Point mutations in a nanobody against an Amycolatopsis anti-sigma factor antagonist

The starting design was a 122-residue nanobody (VHH) modelled against an anti-sigma factor antagonist from Amycolatopsis, possibly one domain of that protein. All structures and binding outcomes here were computed, not measured. Residues are numbered sequentially along each chain, not by an antibody scheme.

Target: MDSGLDVEWARRRDRVELTVAGEIDMATAPRLRDAIAAARTGTGIRSVRVDLSLVDFLDSSGLAVLAEAHSACAEDGQRMEVVCANQAVRRPLRITGLDRVLTVVEPAPVGVGGSTSAARGGAARCG

Starting design: QVQLQESGGGLVQAGGSLRLSCAVSGSGLSILPAGWYRQAPGKQREFVASINDKAKTYYRDSVKGRFTISRDNAKNTVYLQMNSLKPEDTAVYYCNAFIEIRGDVEIARDYWGQGTQVTVSS

The two are predicted to dock like this:
């Protein structure tokens, strides 16, 4: 049965990158909270990237999780970035003002040096 | 291959108790946060309880004081003790665990069990 949210992370040296897909709402937000907390507690982690580019719904439960993660990272001397690629994420962040608190970045080009711009629209949607 | 196996579900009268177990099998793994979720017919899956690798626990408000989550790292098993059960606790209970698999890059993802039915009769 579809759980509504998929989370995976990878740690390398002082960085961790979480990839999140699906919907972040009251039913799924506790999993996101637990995932971010687990991912960032690795020894020597200084940088936390939460990639929401595949998230298609974000409500107040998810916003609270991101705000709490931001505060926890700041307390522990970790920098947190949120990757945002669409209005389903960008709009709730903007409406609540959280986009001025969090460090929000665009997704990196797919394949680094490969063809893409799919995130930028146009004919570069590869796939 | 990582597998999660729930056990301990069944039929119980209101006010009764059940203990759910979730055994995690596989080699070269570490269990990070783990928890229990439940889904009643026609409803969305909802959070019940979780426990992290430092034994900090979180509970849904409606089960706090009645349910206790715990873990036994030597057995790779997570437990949910459910006391004072009510008909509204009737659901399929799913185990969820974030599991790290060793390599040059430490990668972790969540895994789910198949679920165990809990039915509380009045």

The nanobody lay across a strand and a helix of the target. Its CDR3 ran along the strand, with binder Ala108 and Glu106 making backbone hydrogen bonds to target Trp9 and Arg11. On the helix, binder Tyr37, Phe47, Ser50 and Tyr58 met target Arg31, Pro30, Asp34 and Arg33, respectively. Each mutant was compared with the parent, meaning the best design up to that point.

Bottom line on D110F: much poorer predicted binding. Binder Asp110, in CDR3, had formed a salt bridge with target Arg31 while sitting near the like-charged target Asp6. With phenylalanine, the nanobody could not be placed reliably. Losing the bridge probably cost more than was gained by relieving the repulsion.

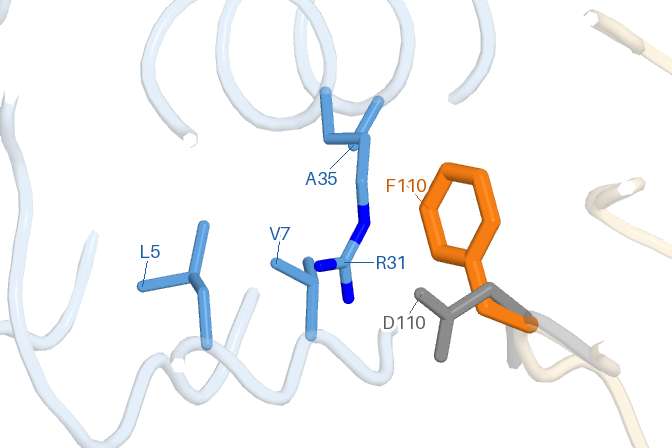
D110F laid onto the parent's pose near target Leu5, Val7, Arg31 and Ala35, with the old side chain gray, the new one orange and target residues blue. Here and below, any dashes link polar atoms that lie close in one sampled model; the description keeps to bonds found in a majority of the models.

The predicted effect of D110L on binding was strongly detrimental. Leucine is closer to aspartate in size, but it cannot pair with target Arg31 either, and the pose was again uncertain. That pointed to the missing charge more than to the bulk of a ring.

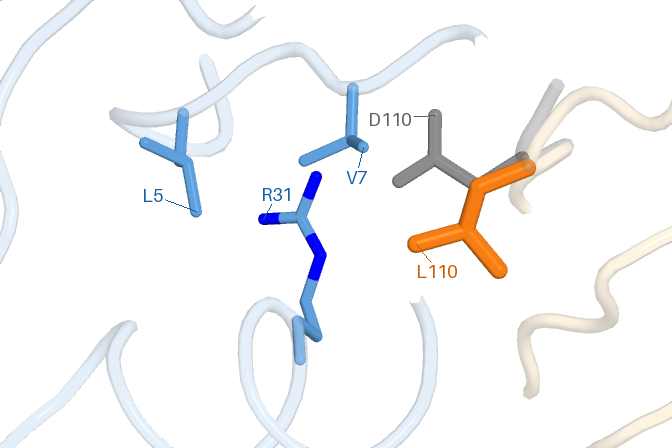
D110L laid onto the parent's pose near target Leu5, Val7 and Arg31.

The mutant F98G was classified as affinity-reducing in the prediction. Binder Phe98, in CDR3, had rested against target Val7 and Trp9 on the strand and Ala35 on the helix. Glycine only grazed Trp9, and binder Val105 and Ile107 lost contact with target Ala10 and Glu8. The ring seemed to fill a hydrophobic space between strand and helix, perhaps steadying the loop too.

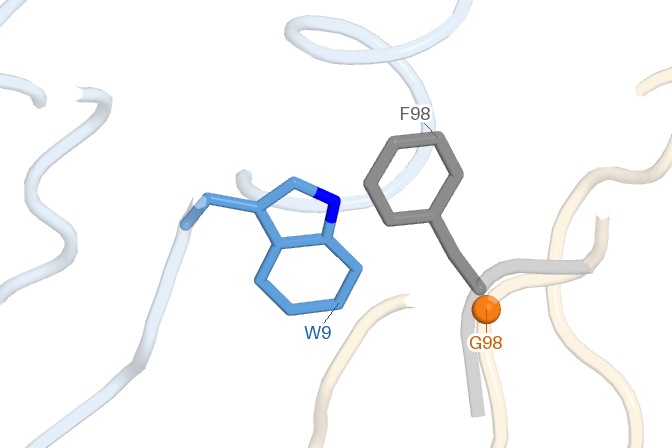
F98G beside target Trp9, with the parent laid onto the mutant's pose.

In this model, L32G appeared to leave the binder better at binding the target. Binder Leu32, in CDR1, had leaned on target Trp9, whereas glycine made no consistent contact. The contacts did not explain the gain, though a less crowded or more flexible loop might. L32G was carried forward.

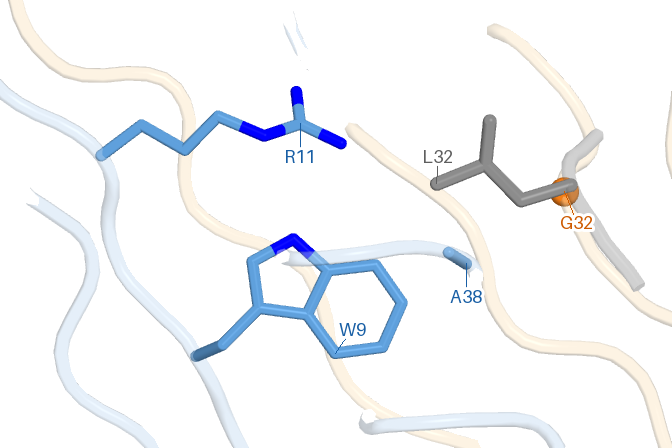
L32G with target Trp9, Arg11 and Ala38.

Mutant A108L showed preserved target binding in the model. Binder Ala108 had touched target Trp9 and hydrogen-bonded to its backbone. Leucine kept the touch and reached target Ala38, but the hydrogen bond was no longer seen. Binder Phe98 gained contacts with target Asp34 and Ala38, while the binder-to-target pairs Tyr37–Arg31 and Ile107–Glu8 and the Glu100–Arg11 salt bridge were lost. Gains and losses apparently cancelled, and the parent was kept.

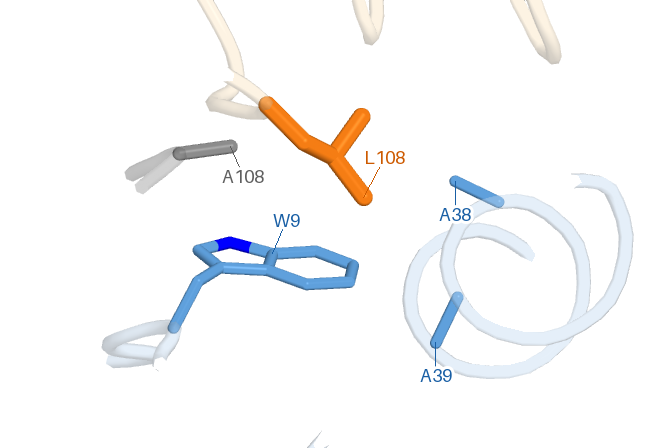
A108L with target Trp9, Ala38 and Ala39.

Bottom line on K54R with V105G: far poorer predicted binding. Binder Lys54, in CDR2, had no regular partner, and arginine only brushed target Thr41. Binder Val105, in CDR3, had lain against target Ala10 and Arg12, while glycine made just a faint contact with Arg11. Lost packing along the strand was a plausible cause, but neither mutation was tested alone.

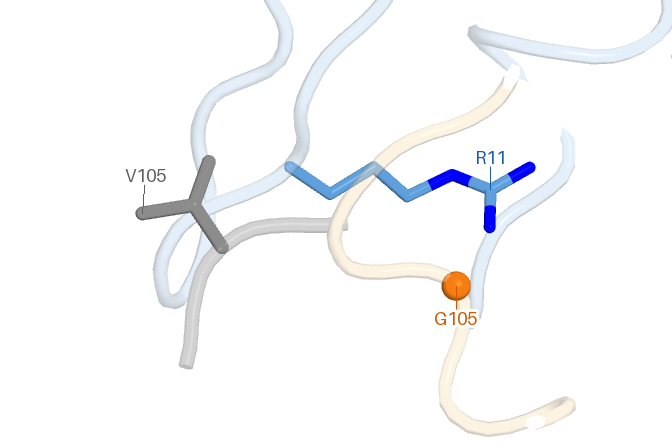
V105G beside target Arg11, with the parent laid onto the mutant's pose.

The effect of P33A on predicted binding was favorable. Binder Pro33, in CDR1, had touched target Asp34 and Ala38 on the helix. Alanine kept only Asp34, and binder Ile107 lost its contact with target Glu8. These losses did not account for the improvement; removing proline's ring may have let the backbone settle more comfortably. The parent now carried L32G and P33A.

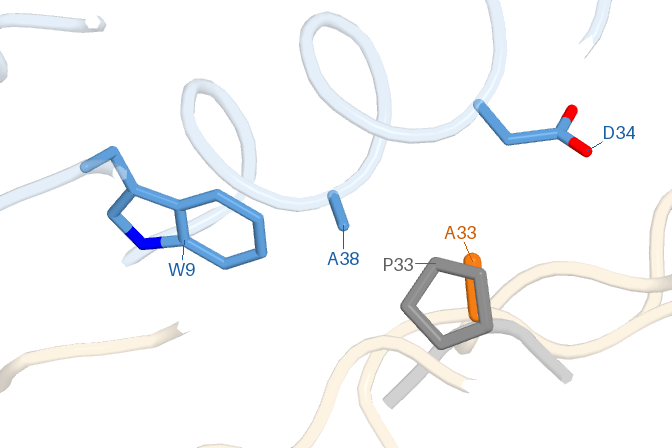
P33A with target Trp9, Asp34 and Ala38.

The double mutant S50Q with N52L was classified as strongly affinity-reducing in the model. In CDR2 of the parent, Ser50 hydrogen-bonded to target Arg33 and Asp34, and Asn52 lightly touched target Ala37. The mutant had no dependable binding pose. Glutamine may have been too long for the serine's place, or leucine unsuited to the polar surroundings; the pair could not be separated.

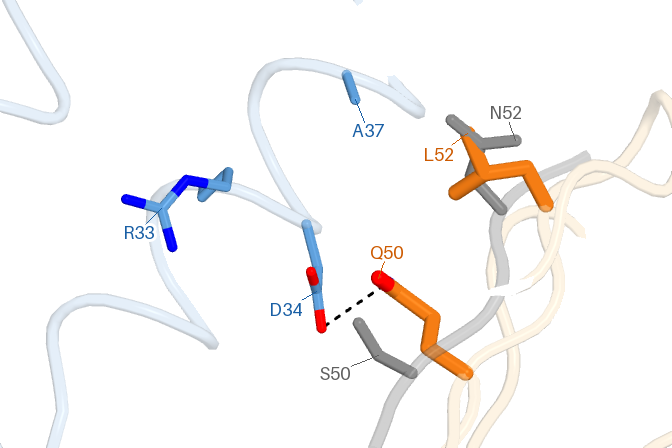
S50Q and N52L with target Arg33, Asp34 and Ala37.

In this model, F98G with E100Y appeared to leave the binder much worse at binding the target. In this parent, Phe98 contacted target Trp9, Arg31 and Ala35, and Glu100, also in CDR3, lay against Trp9 and formed a salt bridge with target Arg11. No trustworthy complex emerged. F98G alone had already hurt an earlier parent, and tyrosine evidently did not make up for the missing ring and charge.

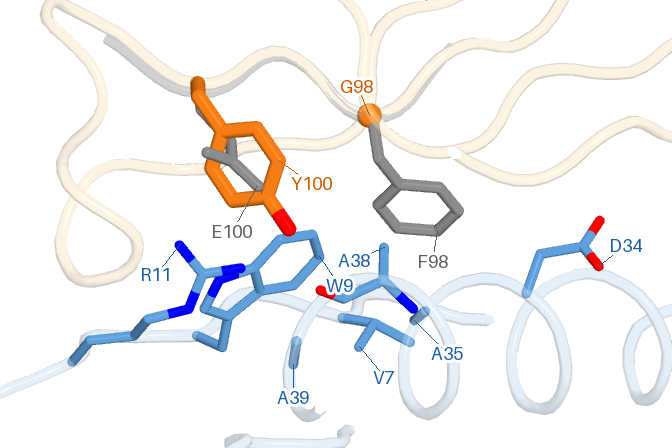
F98G and E100Y laid onto the parent's pose near target Val7, Trp9, Arg11, Asp34 and Ala35.

Mutant F98N showed greatly diminished predicted binding. Asparagine put a small polar amide where the phenyl ring had met target Trp9, Arg31 and Ala35, and the docking became unreliable. Together with glycine, this suggested that the site needed a large nonpolar side chain.

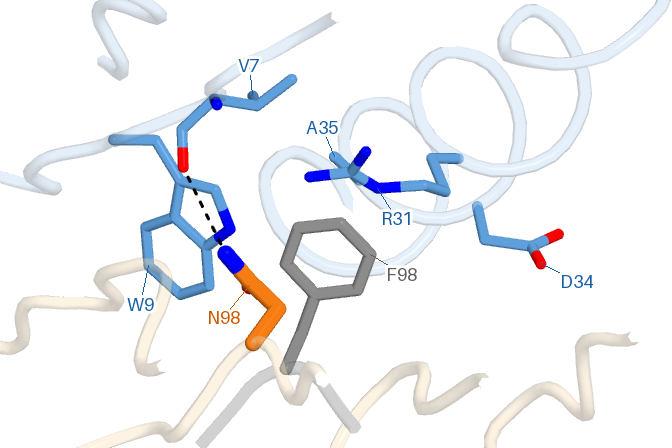
F98N with target Val7, Trp9, Arg31, Asp34 and Ala35.

Bottom line on Y58S: much poorer binding in the prediction. Binder Tyr58, in CDR2, had rested against target Arg33. Serine made a hydrogen bond to that arginine instead. An aromatic face can cover an arginine side chain and attract its charge, which an exposed hydrogen bond apparently could not replace.

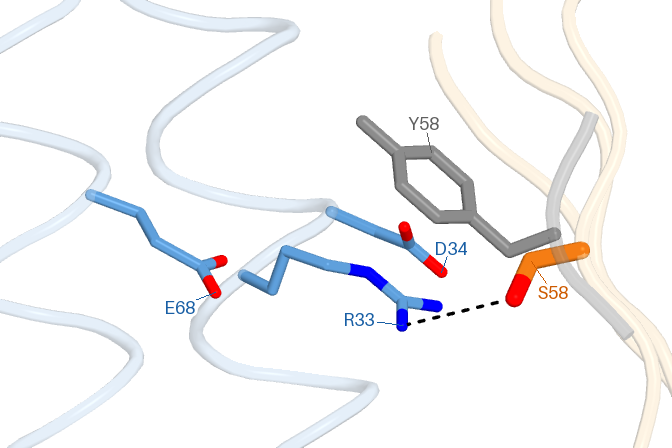
Y58S with target Arg33, Asp34 and Glu68.

The computed effect of Y58D on binding was severely detrimental. Aspartate could in principle pair with target Arg33, but the model found no convincing placement for the nanobody. As with serine, loss of the ring was the likely problem, and the acidic target Asp34 nearby may have added repulsion.

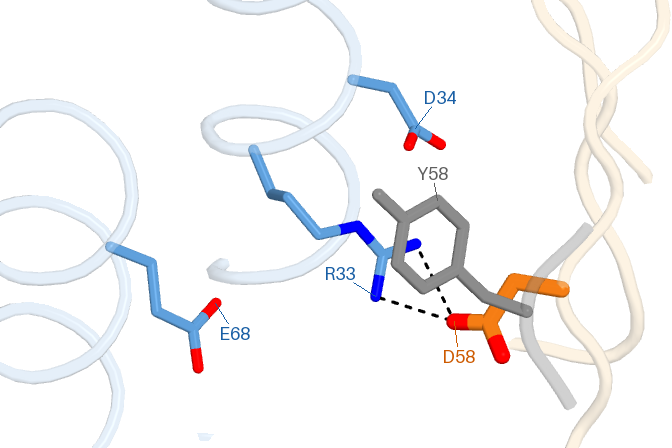
Y58D with target Arg33, Asp34 and Glu68.

The mutant N96R fell in the strongly affinity-reducing class, as predicted. Binder Asn96, at the base of CDR3, had only skimmed target Arg31. With arginine there, the pose was unresolved. A long, positive side chain probably crowded and repelled Arg31, so even a marginal contact position could have little room for change.

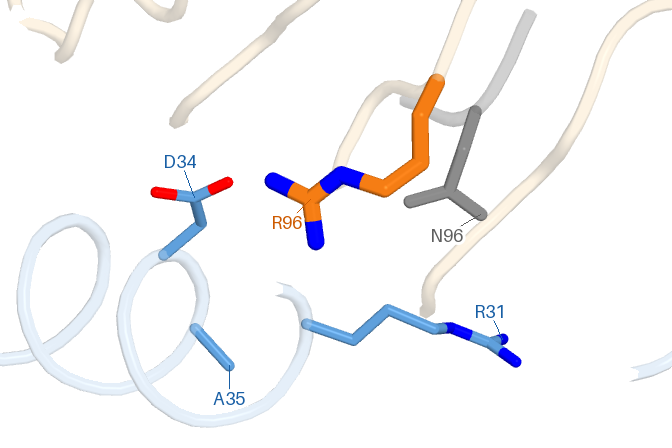
N96R with target Arg31, Asp34 and Ala35.

In this model, E100Q appeared to leave the binder worse at binding the target. Glutamine has nearly the shape of glutamate but no charge, and it held neither the salt bridge to target Arg11 nor the contact with Trp9. This single mutation suggested that the charge helped hold the side chain against the target.

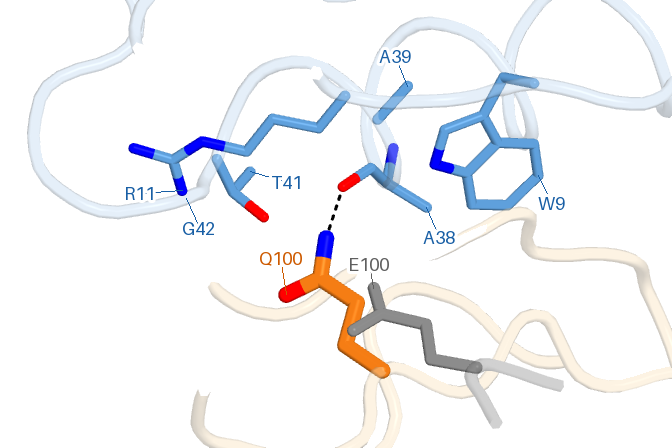
E100Q with target Trp9, Arg11, Ala38 and Thr41.

Mutant S50A with Y58Q showed sharply diminished target binding in the computation. Alanine lacked the hydroxyl that had bonded to target Arg33 and Asp34, glutamine lacked the ring that had covered Arg33, and the binding mode was left uncertain. The result matched the other Tyr58 replacements, so it did not establish how much Ser50 mattered by itself.

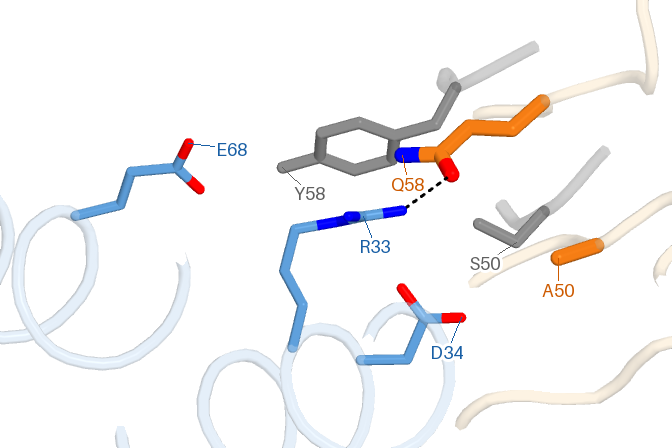
S50A and Y58Q with target Arg33, Asp34 and Glu68.

Bottom line on I107V with D110E: improved predicted binding. Binder Val107, in CDR3, grazed target Trp9 and Ala10 just as isoleucine had. Glu110 kept the salt bridge to target Arg31, unlike the earlier hydrophobic replacements. Binder framework residues Arg45, Tyr94 and Trp112 gained contacts with target Met1. The longer acid may have allowed a small shift in seating, but neither mutation could be credited alone. Both were carried forward.

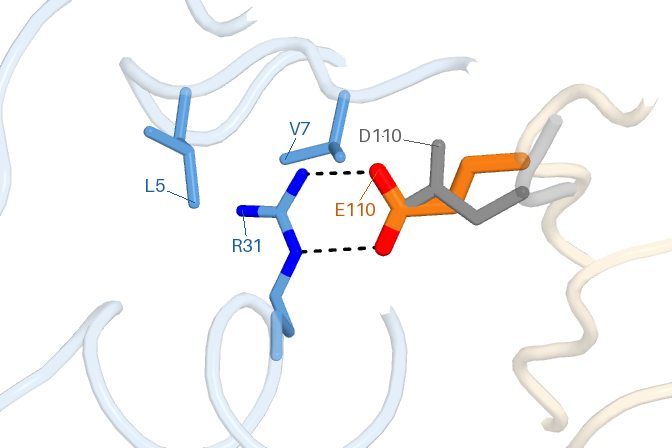
D110E with target Leu5, Val7 and Arg31.

That mutant was the best design overall. It carried L32G, P33A, I107V and D110E, had a confidently modelled interface, and was predicted to bind far better than the start.

Final design: QVQLQESGGGLVQAGGSLRLSCAVSGSGLSIGAAGWYRQAPGKQREFVASINDKAKTYYRDSVKGRFTISRDNAKNTVYLQMNSLKPEDTAVYYCNAFIEIRGDVEVAREYWGQGTQVTVSS

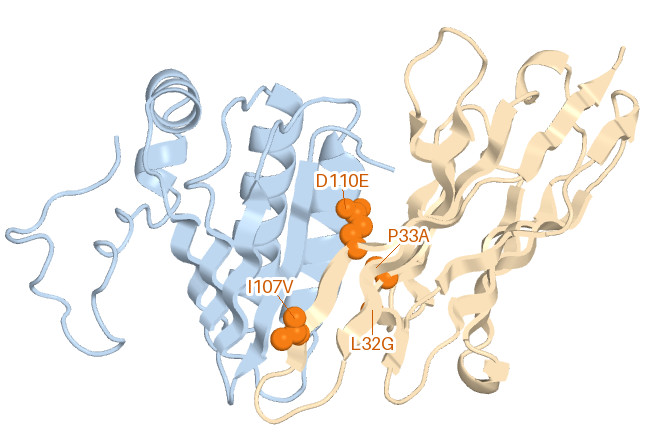
The whole final complex, with the target pale blue, the binder pale orange and side chains that differ from the start as orange spheres.

Against this target, the predictions favored a CDR3 paired with the strand through the backbones of binder Glu106 and Ala108, with a large hydrophobic ring at position 98 among target Val7, Trp9, Arg31 and Ala35. They favored acids at binder positions 100 and 110, facing target Arg11 and Arg31, and an aromatic ring at 58 against target Arg33. Binder Ser50, bonded to target Arg33 and Asp34, and Val105, against target Ala10 and Arg12, looked worth keeping, although both were changed only in double mutants. In CDR1, small residues at 32 and 33 were preferred despite making less contact.

The predictions argued against removing either acid's charge, replacing either ring with a small or polar side chain, and placing arginine at binder position 96 beside target Arg31. Extra bulk at 108 brought no predicted benefit.